# Residue replacements in a nanobody directed at H/ACA ribonucleoprotein complex subunit 2

Target, H/ACA ribonucleoprotein complex subunit 2: MSQEAVNPKAYPLADAQLAQSIQELINQAANYKQLKKGANEATKTLNRGIAEFVVMAADAEPLEILLHLPLLAEDKNVPYVFVPSMQALGRACGVTRPVIACSVTSNEGSNLKDPINKLKIAIEKLLI

Starting nanobody (both chains numbered sequentially): QVQLVESGGGSVQAGGSLRLSCAASGNTSSIRVMGWFRQGPGKEREGVASIHRRFGITYYTDSVKGRFTISQDNAKNTIYLQMNSLKPEDTAMYFCAGSRRYYMRGLKESRYDYWGRGTQVTVSS

Predicted complex (target, then binder):
Amino acid sequence: MSQEAVNPKAYPLADAQLAQSIQELINQAANYKQLKKGANEATKTLNRGIAEFVVMAADAEPLEILLHLPLLAEDKNVPYVFVPSMQALGRACGVTRPVIACSVTSNEGSNLKDPINKLKIAIEKLLI
Amino acid sequence: QVQLVESGGGSVQAGGSLRLSCAASGNTSSIRVMGWFRQGPGKEREGVASIHRRFGITYYTDSVKGRFTISQDNAKNTIYLQMNSLKPEDTAMYFCAGSRRYYMRGLKESRYDYWGRGTQVTVSS
């Protein structure tokens, strides 16, 4: 029923396969301390120039609390994407609460460089 | 830095064809999208066509769909604009442009970071 009622402002929305891949990387990023959780923390990473990409939850209520993030990410030339579920995003982040936004951050010595770049390419395709 | 150099402009009668080229040089690895814009006499510059370098996805303004084709040769860092069935209203200075932006929808001039000097296309009736 409500699964077809995704807010059109939650653009771009990852399909199920991409959302799964993003959530798997987010879990790894948390383990490598390359993850900031929360809309305010994501904003800080964008302003500091350390964000690789930003992930938001399309079912956040109200969605308007996230809508500055696409504009800021565009201004900073950072990829961004919505995934369907804040509950799933929270689990990927390694917490027991919903997460409405997070940011995967840069680390030049990290083993995550190649997986991050692969996802950035997939997200880029959605933004064109 | 990045330099874009257009070529292939000229004069042609209506119904004719021309092929424009744009070679990119310098630090071109950051360019994600390349495109063509044009500015006719007394008019604002408008987008004509664009192509994403990695994905090959193209956009065209409505007035050129079916007549113009954008293509690329990434080994040469070059894009092309094949212009068929030319009309007098296609007369303009044609500019090559490049964008670093991840977010690109349509032919929005403000999203393009690098610009060539242009090549003149004149279509006589």

All structures and outcomes described here were computed, and no affinity was measured.

## R101P+M104I

Variant R101P+M104I gave a large loss in predicted affinity against the starting design, which served as the reference. In the binder's CDR3, Arg101 had hydrogen-bonded to the backbone of target Glu74, while Met104 had only grazed target Leu127 and Ile128. The variant could not be placed reliably. Proline donates no hydrogen bond and restricts the backbone, making it a plausible, though unisolated, cause.

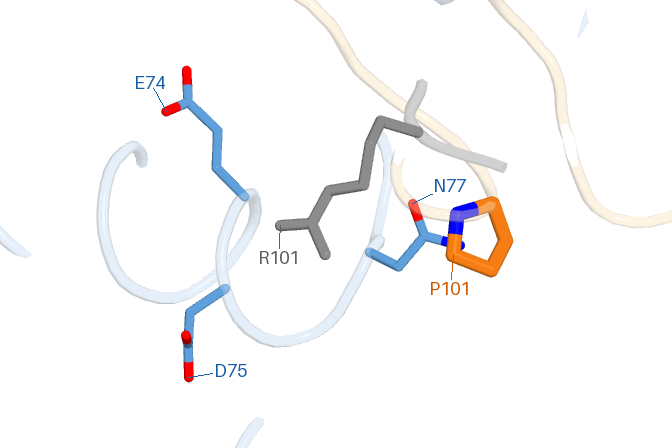
R101P beside target Glu74, Asp75 and Asn77, with the old side chain in gray, the new one in orange and target residues in blue. These views use one predicted model apiece and draw its polar contacts as dashes; a bond that most other predictions lack is treated as absent in the text.

## R32K+R101K

For R32K+R101K, the computed verdict was far worse. The binder gave up Arg101 together with CDR1 Arg32, the salt-bridge partner of target Glu124, and no dependable pose emerged. Lysine keeps the charge but lacks arginine's reach and flat array of hydrogen-bond donors, so charge alone appeared insufficient at one or both sites.

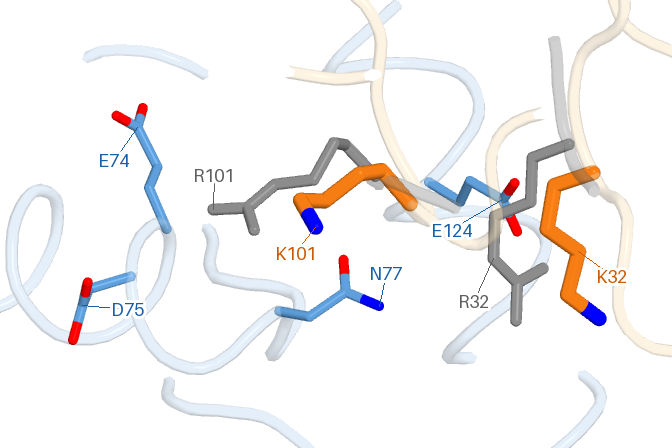
R32K and R101K with target Glu74, Asp75, Asn77 and Glu124.

## F55Y+Y103V

Introduced into the binder, F55Y+Y103V was a major setback for predicted binding. CDR2 Phe55 had rested against Ile121, Glu124 and Lys125 of a target helix and Ile128 just beyond it; CDR3 Tyr103 had lain against target Glu74 and Leu127. The variant's position was uncertain. The added hydroxyl may have suited the first site poorly, or valine may have been too short for the second.

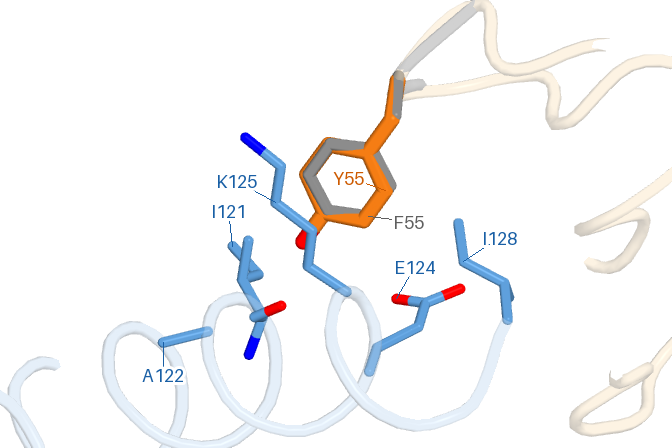
F55Y, with the variant laid onto the earlier design's pose, near target Ile121, Glu124, Lys125 and Ile128.

## R101N+R111N

Following R101N+R111N, the binder was expected to hold the target less tightly. Both CDR3 arginines had engaged target Glu74, Arg101 at its backbone and Arg111 through a salt bridge. Short, neutral asparagines probably could not serve this acidic site as well, although the model was too uncertain to show their contacts.

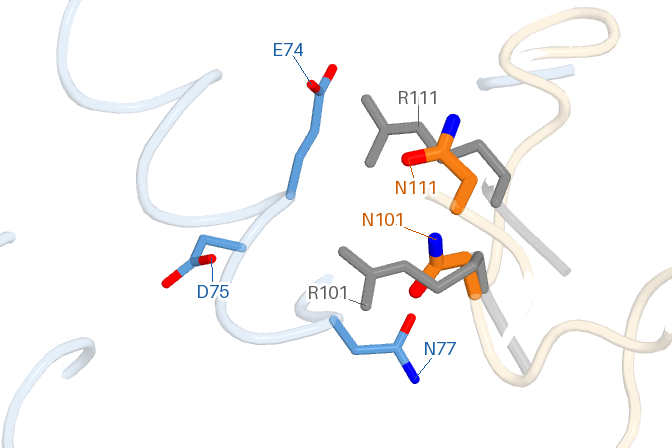
R101N and R111N with target Glu74, Asp75 and Asn77.

## Y59K+Y103R

For Y59K+Y103R, predicted binding was higher, and this variant became the reference. Binder Arg103 kept the tyrosine's contacts with target Glu74 and Leu127, adding a salt bridge to Glu74 and hydrogen bonds to Tyr80 and the Leu127 backbone. Its long stem and charged tip seemed well matched to this partly nonpolar, partly acidic surface.

In CDR2, Lys59 brushed target Ile128, where tyrosine had made no lasting contact. Binder Tyr102 gained contacts with target Val78 and Leu127, while binder His52 lost its hydrogen bond to Glu124. The contacts pointed toward Arg103, but neither replacement was tested alone.

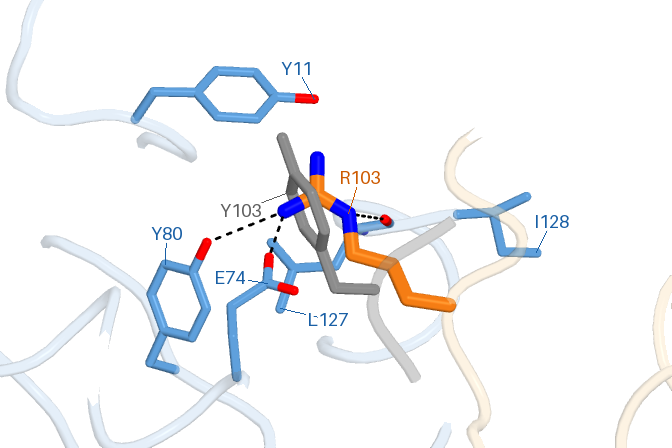
Y103R among target Tyr11, Glu74, Tyr80, Leu127 and Ile128.

## R100T+M104P

Variant R100T+M104P brought a large gain in predicted affinity and was adopted as the reference. Binder Thr100 preserved the arginine's backbone hydrogen bond to target Asn77. Pro104 only skimmed target Leu127 and Ile128, whereas methionine had by then settled against Ile128.

The new contacts lay elsewhere. Binder His52 recovered its hydrogen bond to target Glu124, Arg32 nestled against the same glutamate, and Arg103 reached target Tyr11, although Tyr102 surrendered its recent additions. Branched threonine and rigid proline may have steadied CDR3, but the local contacts did not explain the gain.

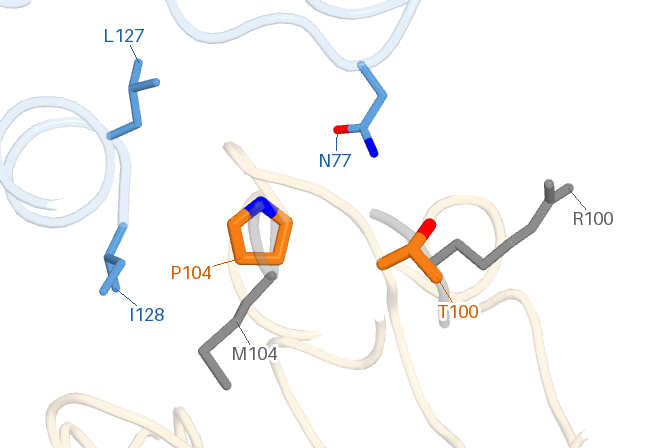
R100T and M104P near target Asn77, Leu127 and Ile128.

## F55L+R105K

The prediction for F55L+R105K was far worse than for the reference. In CDR3, Lys105 maintained the salt bridge that Arg105 had come to form with target Glu74. Binder Leu55, however, retained only target Lys125, losing Ile121, Glu124 and Ile128. This suggested that a smaller hydrophobic group could not cover the surface spanned by the phenyl ring.

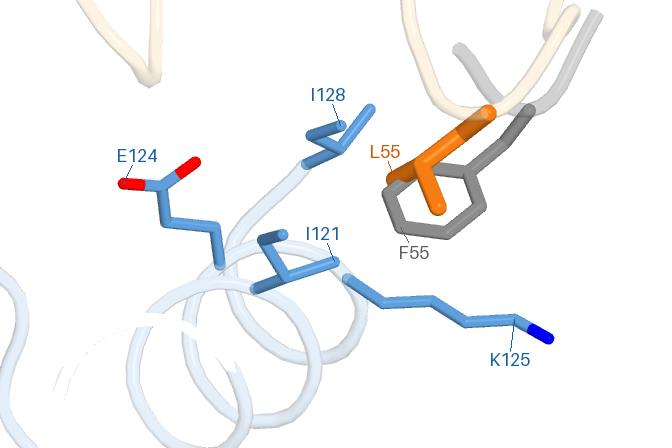
F55L with target Ile121, Glu124, Lys125 and Ile128.

## F55L+Y102N

Introducing F55L+Y102N severely weakened predicted binding and left no credible pose. Besides Phe55, the binder lost the ring of Tyr102, which had lain against target Asn77, Pro79 and Glu124. Asparagine could in principle keep the backbone hydrogen bond to Asn77, but offered little surface. Its effect could not be separated from that of Leu55.

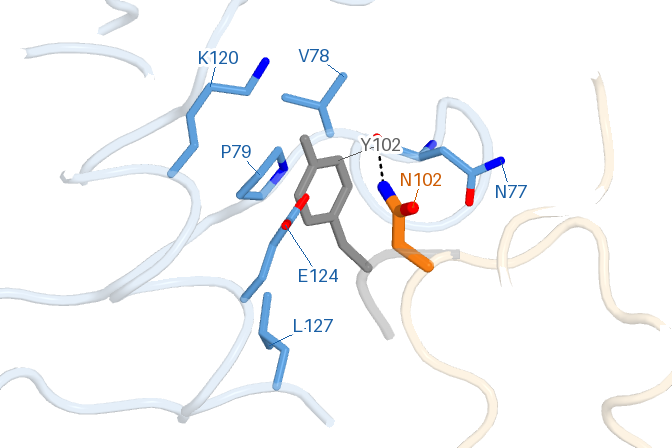
Y102N with target Asn77, Val78, Pro79, Lys120, Glu124 and Leu127.

## P104V+R105Y

After P104V+R105Y, the binder was expected to bind about as tightly as the reference, which was retained. Val104 made no persistent contact, but proline had contributed little directly. Tyr105 exchanged the salt bridge with target Glu74 for a hydrogen bond and close packing, while binder Arg103 stopped packing against that residue. Position 105 apparently did not require a charge in this setting.

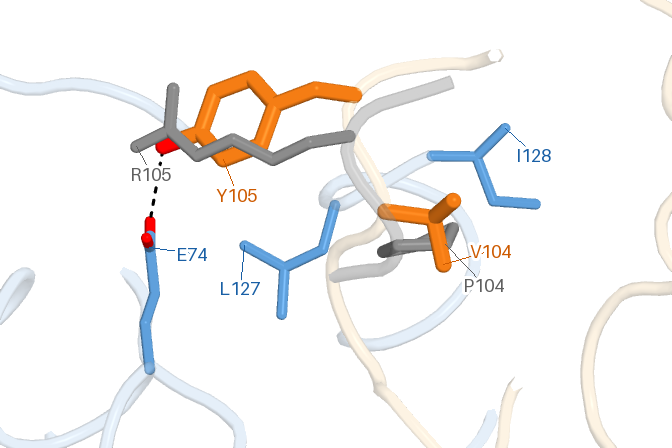
P104V and R105Y near target Glu74, Leu127 and Ile128.

## T100K+R103Y

With T100K+R103Y, modelled binding was much lower. Binder Lys100 kept the backbone hydrogen bond to target Asn77. The restored Tyr103 still met target Glu74 and Leu127, but lacked the salt bridge, the hydrogen bond to Tyr80 and the contact with Tyr11. Binder Arg101 also released the Glu74 backbone. These losses supported a role for Arg103, though Lys100 may have shared the responsibility.

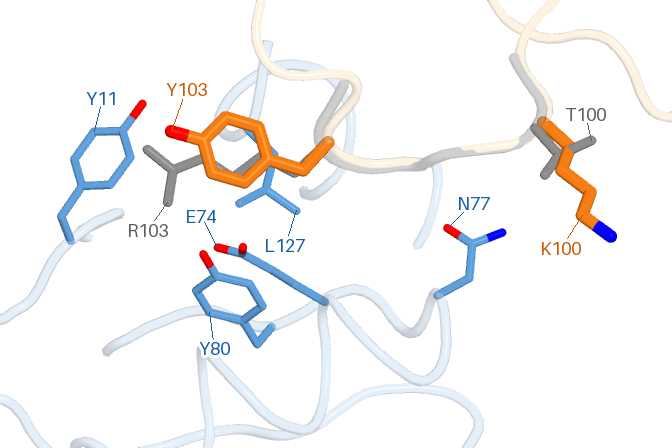
T100K and R103Y with target Tyr11, Glu74, Asn77, Tyr80 and Leu127.

## T100K+R111Y

Variant T100K+R111Y showed a steep fall in predicted affinity. The backbone bond at binder position 100 again survived, but Tyr111 found no stable partner in place of the salt bridge to target Glu74.

Binder Tyr102 regained target Val78 and Leu127, while the His52 hydrogen bond, Arg32 packing and Arg103 contact with target Tyr11 disappeared. This reversed the shifts that had accompanied R100T+M104P, hinting that a long, basic residue at 100 favored a different seating of the binder.

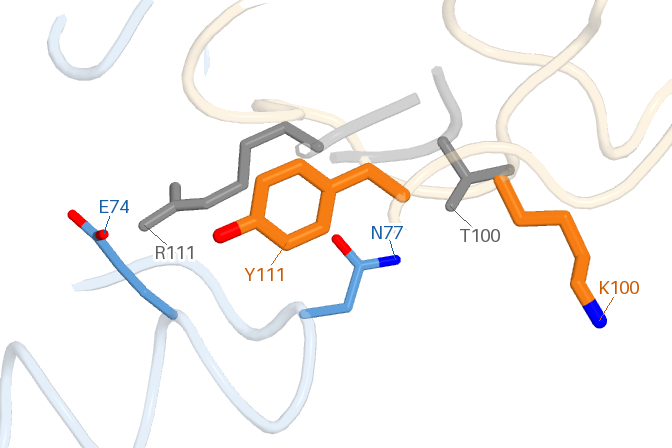
T100K and R111Y with target Glu74 and Asn77.

## R54S+R111I

The computed call on R54S+R111I was far worse. CDR2 Arg54 had leaned on target Ile121, which serine was presumably too short to reach. Nonpolar Ile111 could not replace the salt bridge to target Glu74. Neither new residue held a contact, and closer packing of binder Pro104 against target Ile128 did not compensate.

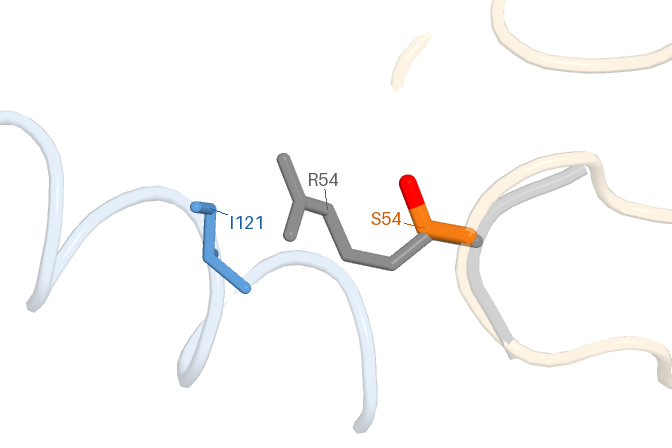
R54S beside target Ile121.

## F55L+R101H

Placed in the reference, F55L+R101H was a serious setback for expected binding, with no trustworthy pose. Binder Arg101 had been touching target Asn77 as well as bonding to the Glu74 backbone. Histidine, shorter and mostly neutral, was an unlikely substitute, but the accompanying loss of Phe55 might have been enough.

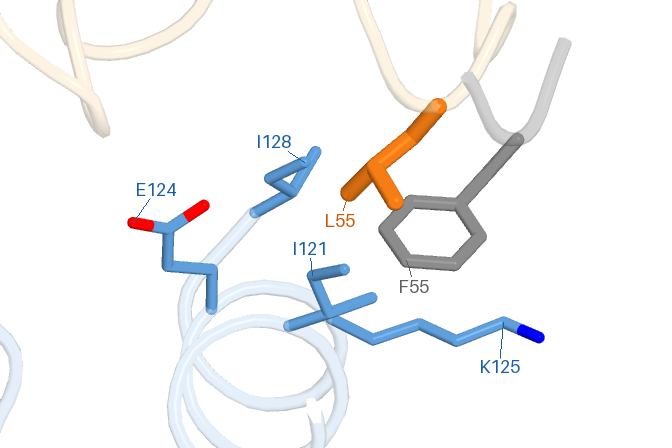
F55L near target Ile121, Glu124, Lys125 and Ile128.

## F55R+R111E

Following F55R+R111E, the binder was predicted to bind far less tightly, and its placement was unresolved. Arg55 would bring a positive charge near target Ile121, Lys125 and Ile128, where a nonpolar ring had sat. Glu111 would face target Glu74 with a like charge. Either mismatch could have contributed.

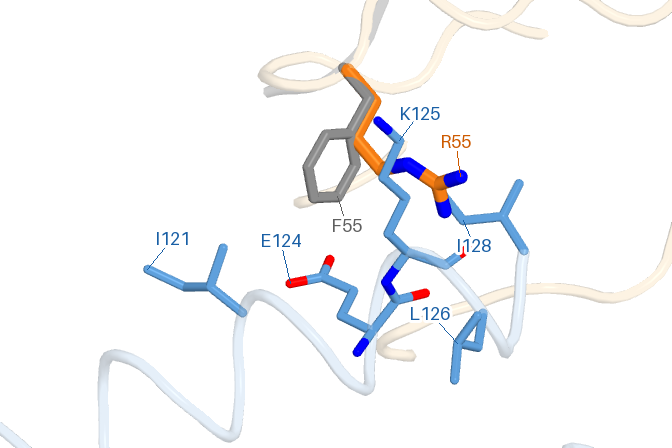
F55R, with the variant superimposed on the earlier design's pose, beside target Ile121, Glu124, Lys125 and Ile128.

## F55G+R103Y

For F55G+R103Y, computed binding was sharply lower, and no convincing complex formed. Glycine removed the binder side chain that had covered target Ile121 and Ile128, while Tyr103 could not reproduce the salt bridge to target Glu74. Both ends of the binding surface were probably weakened together.

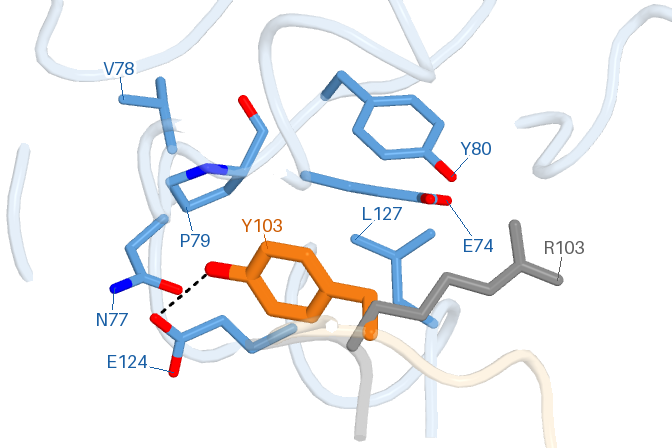
R103Y with target Glu74, Asn77, Tyr80 and Leu127 among the surrounding residues.

## The final design and the target's preferences

The best design carried Y59K+R100T+Y103R+M104P. Its modelled interface was confident, and its predicted binding was far better than that of the starting nanobody.

Final sequence: QVQLVESGGGSVQAGGSLRLSCAASGNTSSIRVMGWFRQGPGKEREGVASIHRRFGITKYTDSVKGRFTISQDNAKNTIYLQMNSLKPEDTAMYFCAGSTRYRPRGLKESRYDYWGRGTQVTVSS

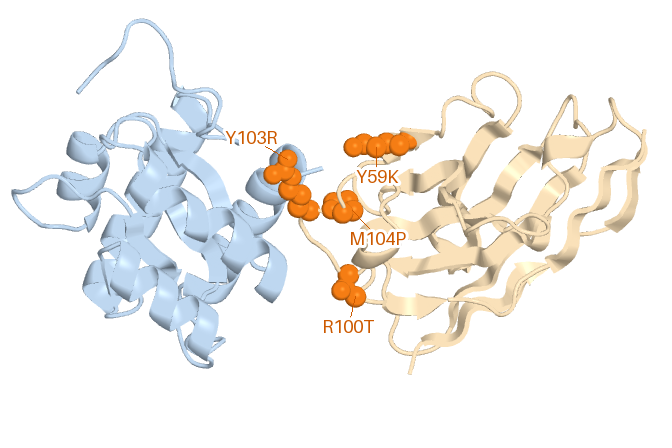
The whole final complex, with the target in pale blue, the binder in pale orange and side chains that differ from the start as orange spheres.

Because replacements came in pairs, preferences at individual positions remained inferences. Around target Glu74, the predictions favored long, basic hydrogen-bond donors: binder Arg101, Arg111 and Arg103, the last also reaching target Tyr11, Tyr80 and Leu127. Binder position 105 accepted tyrosine as well as arginine, at least alongside Val104.

Along the target surface from Ile121 to Ile128, they favored the unmodified ring of binder Phe55, flanked by Arg54, Ile57 and Lys59, with Arg32 and His52 supplying polar partners for target Glu124. Between the two regions, binder Tyr102 covered target Asn77 and Pro79, and the preferred CDR3 had compact residues at 100 and 104: threonine, and proline or valine.

The predictions disfavored every variant that replaced binder Phe55, Arg101 or Arg111, even conservatively, and those with lysine at 100 or a return to tyrosine at 103. Variants that shortened Arg54 or Tyr102, or swapped Arg32 for lysine, also fared poorly, though each carried another suspect replacement.